# Fitting a nanobody to the strands of a DOMON domain

A site built mostly from β-strands asks a binder to cover greasy side chains while accommodating the polar groups between them. On the DOMON domain of the *Caenorhabditis elegans* protein Y73F4A.2, methionine, leucine and aromatic rings lie among amides and acids.

Target sequence: SDFEVYWRFANNSINMQFMNTDIKNNEWTGVGFGDDKNNFVGVFFMVSNNQVTVRTGSTTQHGPPTFTQSGTNTASVSTQALNYFPEDKTMSAVVQIPIQFNGRSLQSCQKWRFVKSG

Starting nanobody: QLQLVESGGGLVQAGGSLRLSCTASGSSYLMGWFRQGPGKEREFVAYILILSGSTYYADSVKGRFTISRDNAKNTLYLQMNSLKSEDTAVYYCAADNQAIPNTLVWGKGTRVTVSS

Numbering runs sequentially along each chain and follows no antibody scheme. All structures and outcomes here are computed, and none has been checked by experiment. Each round makes swaps in the best design so far, called the reference, and is compared with it.

## Loops facing the target's strands

Round 1 combines Y29S and P101M. Binder Tyr29 lies against target Gln80, Ala81 and Val94, with a backbone hydrogen bond to Gln17, while Pro101 grazes target Leu82. The pair is expected to reduce affinity. No reliable pose emerges, so blaming the lost ring is only a guess.

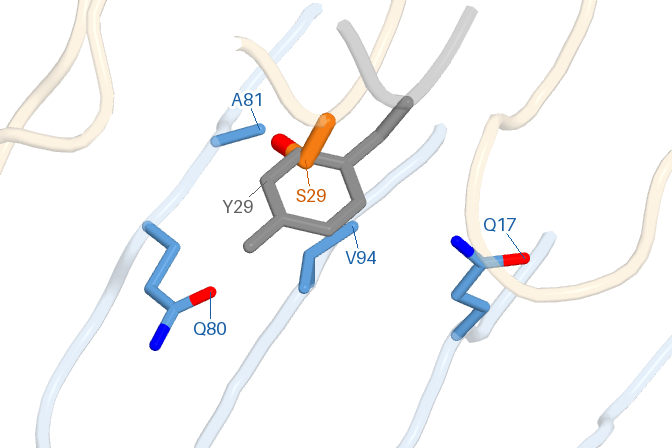
Y29S, with the old side chain gray, the new one orange, and target Gln17, Gln80, Ala81 and Val94 blue. These views use one predicted model apiece and draw its polar contacts as dashes; a bond that most other predictions lack is treated as absent in the text.

Round 2 tries I50Y and P101W, replacing residues that brush target Gln17 and Leu82, respectively. It comes out behind in the prediction. The binder's placement is uncertain, perhaps because one or both rings lack room.

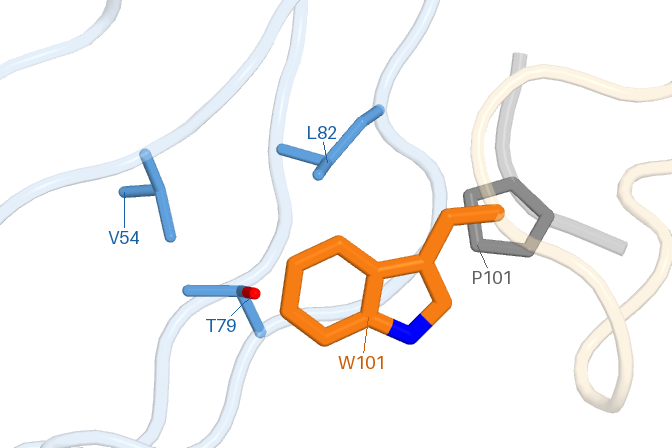
P101W with target Val54, Thr79 and Leu82.

## Around target Tyr6 and Met19

Round 3 pairs Y47V with S52F. Tyr47 rests on target Met19, and Ser52 on target Tyr6. The design comes out slightly ahead in the prediction and becomes the reference. Val47 only grazes target Phe85, while Phe52 spreads over target Tyr6, Trp7, Arg8 and Gln17. Binder Leu51 loses its packing and Tyr29 its backbone bond, which may offset the added coverage.

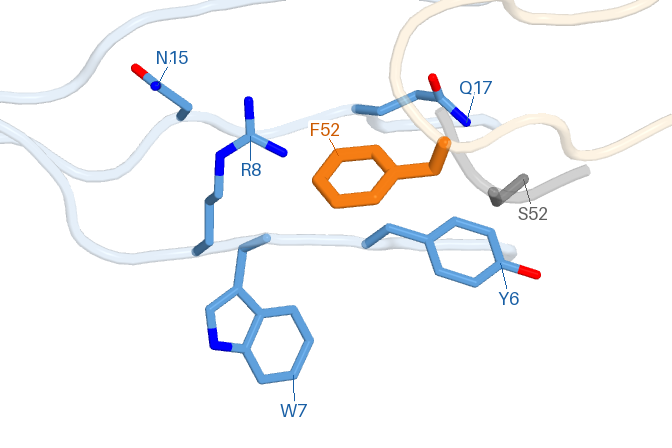
S52F with target Tyr6, Trp7, Arg8, Asn15 and Gln17.

Round 4 makes Y56Q, where the tyrosine contacts target Met19 and Thr21. This swap is expected to enhance affinity and is carried forward. Gln56 keeps both partners, adds target Thr90 and hydrogen-bonds to Asp88. A slimmer, flexible side chain may fit this partly polar patch more easily.

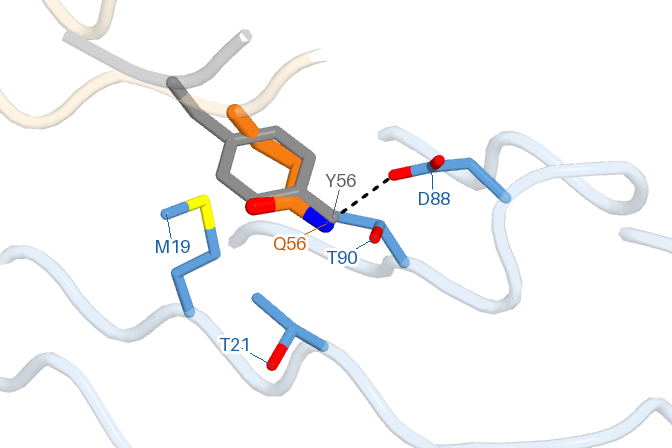
Y56Q with target Met19, Thr21, Asp88 and Thr90.

## From target Asn83 to Thr90

In round 5, T103S trims a threonine that skims target Asn83. Predicted affinity holds level, and the reference stays. Ser103 only brushes target Leu82 and Asn83, suggesting that the methyl group contributes little.

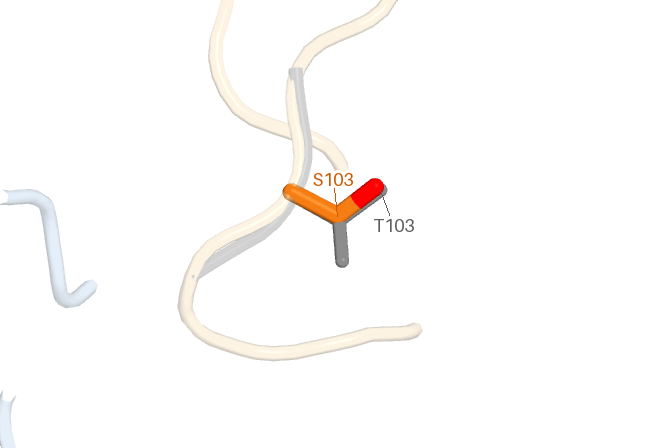
T103S, with no target residue near enough to draw.

Round 6 brings Q98Y and L104R. Gln98 has no consistent target partner, and Leu104 lightly touches target Asn83 and Phe85. The prediction puts this pair far behind. No dependable pose is found. Charge near target Phe85 could be costly, but either swap may be responsible.

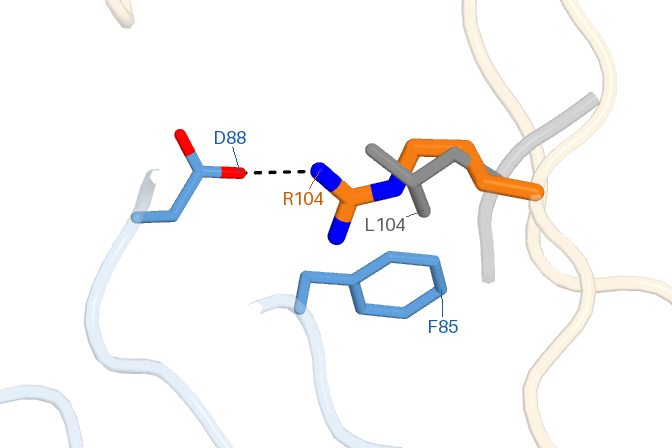
L104R with target Phe85 and Asp88, the old binder overlaid on the new pose.

Round 7 tests Q56L, replacing the glutamine that spans target Met19, Thr21, Asp88 and Thr90. Expected affinity is about the same, so Gln56 remains. Leu56 contacts only target Thr90, which suggests that the hydrogen bond to Asp88 is dispensable and that round 4 may owe more to removing the ring.

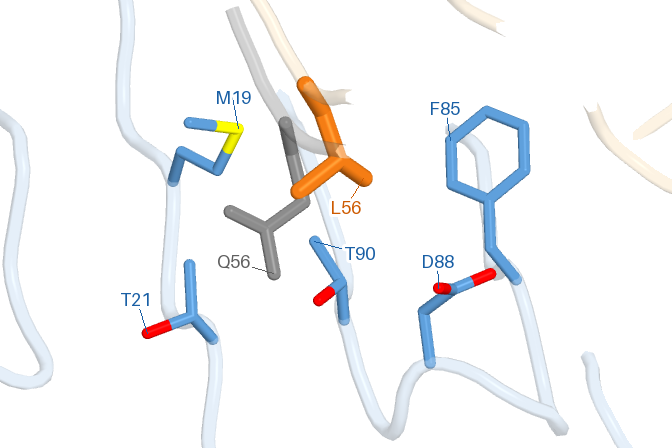
Q56L with target Met19, Thr21, Phe85, Asp88 and Thr90.

## Target Gln17 and its neighbors

Round 8 joins L49F to T103H. Leu49 sits against target Gln17, Met19 and Ser92, while Thr103 grazes target Asn83. Together the swaps are expected to reduce affinity sharply. The binder cannot be placed reliably, and crowding by either ring is a possible cause.

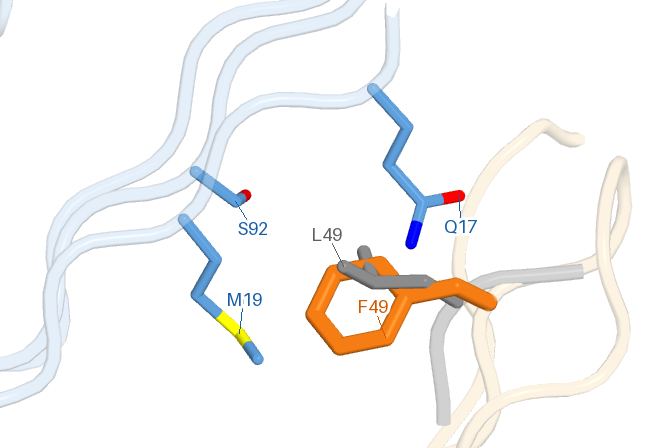
L49F with target Gln17, Met19 and Ser92.

Round 9 changes the same leucine, with the same three partners, through L49Q. It falls behind in the prediction. Gln49 still touches target Gln17 and Met19 and forms hydrogen bonds to Ser92 and the Phe18 backbone, but binder Leu51 and Ser54 lose their bonds to target Gln17. The new bonds may not repay the cost of stripping water from an amide.

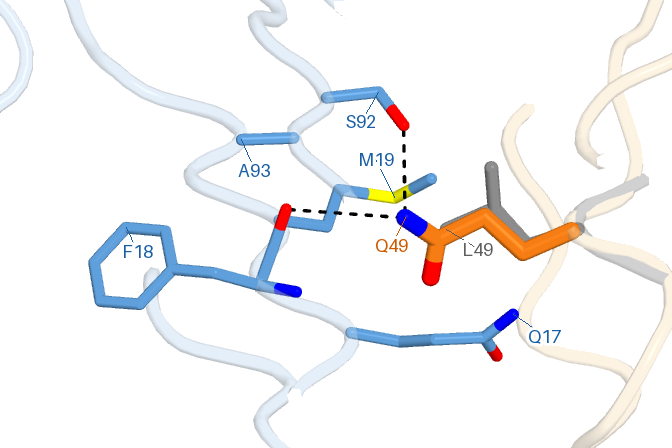
L49Q with target Gln17, Phe18, Met19, Ser92 and Ala93.

Round 10 combines Q56Y and P101L. Gln56 reaches from target Met19 to Asp88, and Pro101 now rests on target Leu82. The prediction is roughly a tie, and neither swap is kept. Tyr56 contacts target Met19 and bonds to Glu4, while Leu101 covers target Thr79, Ala81 and Leu82. Since round 4 favors glutamine over tyrosine, the leucine may be making up a loss.

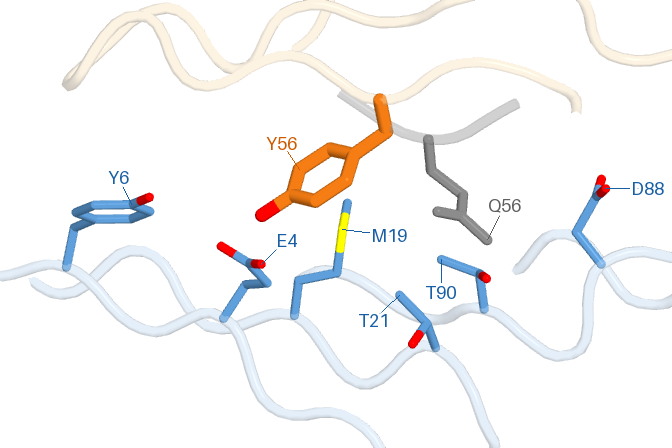
Q56Y with target Glu4, Tyr6, Met19, Thr21, Asp88 and Thr90.

Round 11 introduces L51R at a residue whose backbone bonds to target Gln17. A large drop in affinity is predicted. Arg51 forms a salt bridge with target Glu4, but the binder sits in a different pose, and the charge pair apparently cannot replace the original fit.

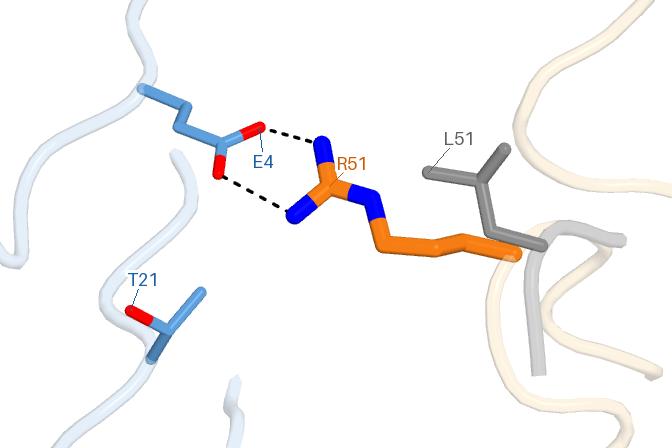
L51R with target Glu4 and Thr21, the old binder overlaid on the new pose.

Round 12 takes L49F alone, again at the leucine touching target Gln17, Met19 and Ser92. It comes out far behind in the prediction. Phe49 keeps those partners, yet binder Leu51 and Phe52 lose their backbone bonds to target Gln17. The ring probably nudges the adjoining loop away, which could also account for round 8.

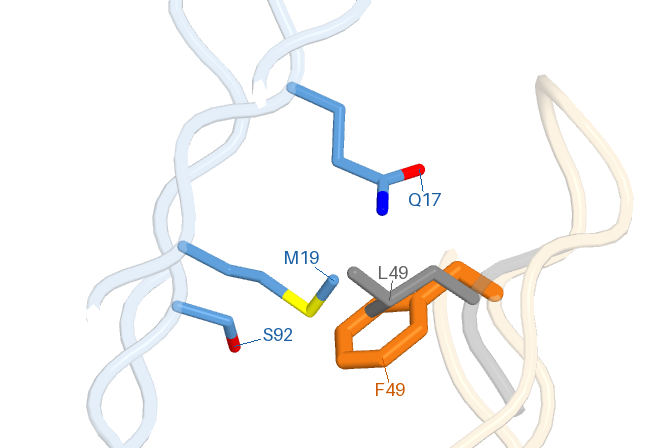
L49F as a single swap, with target Gln17, Met19 and Ser92.

## The flanks near target Phe85, Arg8 and Leu82

Round 13 applies L30R to a leucine lying on target Asn83 and Phe85. This is expected to reduce affinity greatly. No trustworthy pose results, plausibly because a charged group is a poor cover for the phenyl ring.

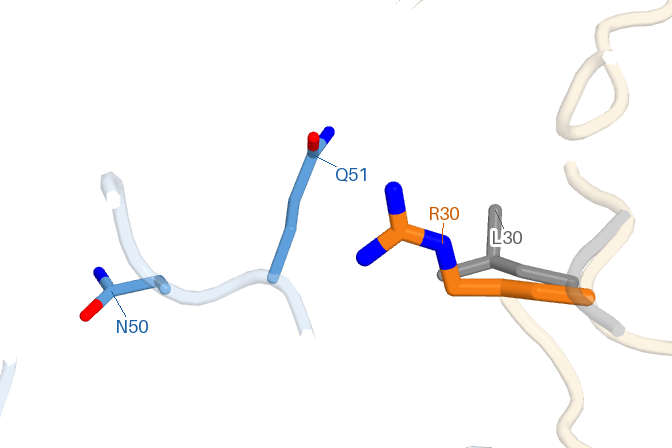
L30R with target Asn50 and Gln51, the old binder overlaid on the new pose.

Round 14 pairs L51Y with D96S. Leu51 bonds through its backbone to target Gln17, and Asp96 skims target Gln80, Ala81 and Asn83. The prediction hardly moves, leaving the reference in place. Tyr51 contacts target Gln17 and bonds to Arg8, while Ser96 stays peripheral. Binder Leu49, Phe52 and Ser54 lose contacts with target Gln17, so gains and losses may cancel.

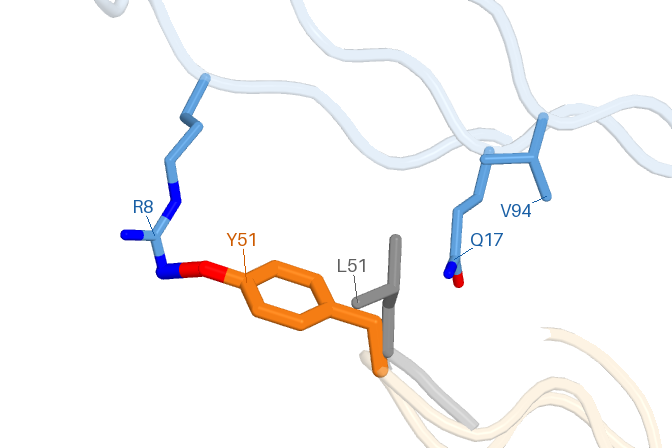
L51Y with target Arg8, Gln17 and Val94.

Round 15 makes F52S and P101L. Phe52 covers target Tyr6, Trp7 and Gln17, and Pro101 meets target Leu82. The pair comes out ahead in the prediction and becomes the reference. Leu101 spans target Thr79, Ala81 and Leu82, while Ser52 keeps target Tyr6 and a backbone bond to Gln17. Binder Leu51 regains its packing and Tyr29 its backbone bond. Wider nonpolar contact and a less crowded loop may both help, though their shares cannot be separated.

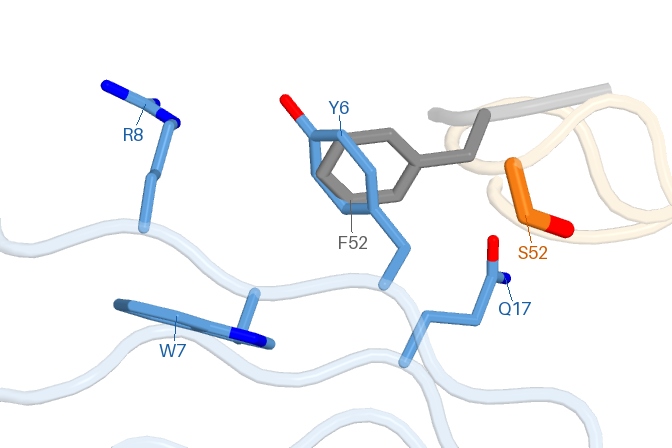
F52S with target Tyr6, Trp7, Arg8 and Gln17.

Round 16 tries A99D and T103S. Ala99 has no lasting target contact, and Thr103 brushes target Leu82 and Asn83. Predicted affinity is essentially unchanged, and the reference stands. Asp99 finds no steady partner and Ser103 keeps the same light touch, so both probably lie at the margin.

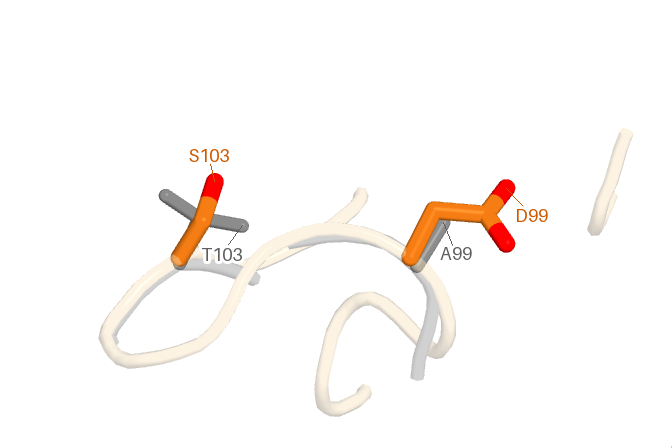
T103S and A99D, with no target residue near enough to draw.

## The interface as a whole

The best design is that of round 15. It carries Y47V, Y56Q and P101L, has a confidently modelled interface, and comes out far ahead of the start in the prediction.

Final nanobody: QLQLVESGGGLVQAGGSLRLSCTASGSSYLMGWFRQGPGKEREFVAVILILSGSTQYADSVKGRFTISRDNAKNTLYLQMNSLKSEDTAVYYCAADNQAILNTLVWGKGTRVTVSS

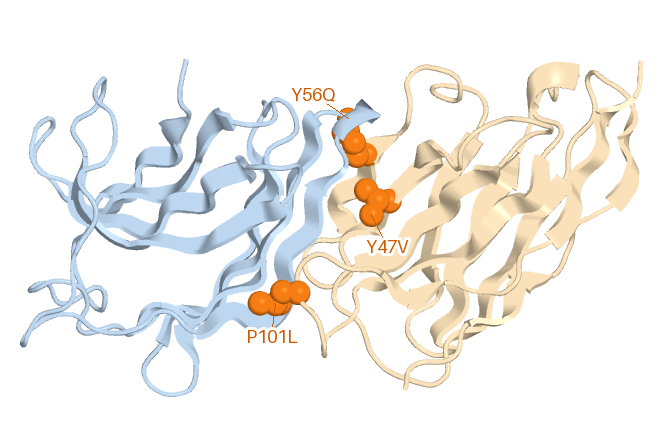
The final complex, with the target pale blue, the binder pale orange and side chains that differ from the start as orange spheres.

The predictions favor a nonpolar center of moderate bulk. Binder Leu49 suits target Gln17 and Met19 better than phenylalanine or glutamine does, while binder Leu30, Phe34, Phe44 and Val47 gather around target Phe85. Tyr29 covers target Gln80, Ala81 and Val94, and Leu101 extends the packing to target Thr79 and Leu82.

Backbone hydrogen bonds accompany this packing: binder Tyr29, Leu51 and Ser52 all engage target Gln17, and Asn102, never varied, bonds to the backbones of target Val52 and Leu82. Serine suffices at binder position 52, and position 56 accepts glutamine or leucine.

The predictions argue against arginine at binder positions 30 and 51 and against a ring or amide at 49. They also favor checking what any new hydrogen bond or salt bridge costs the neighboring residues, especially those holding target Gln17.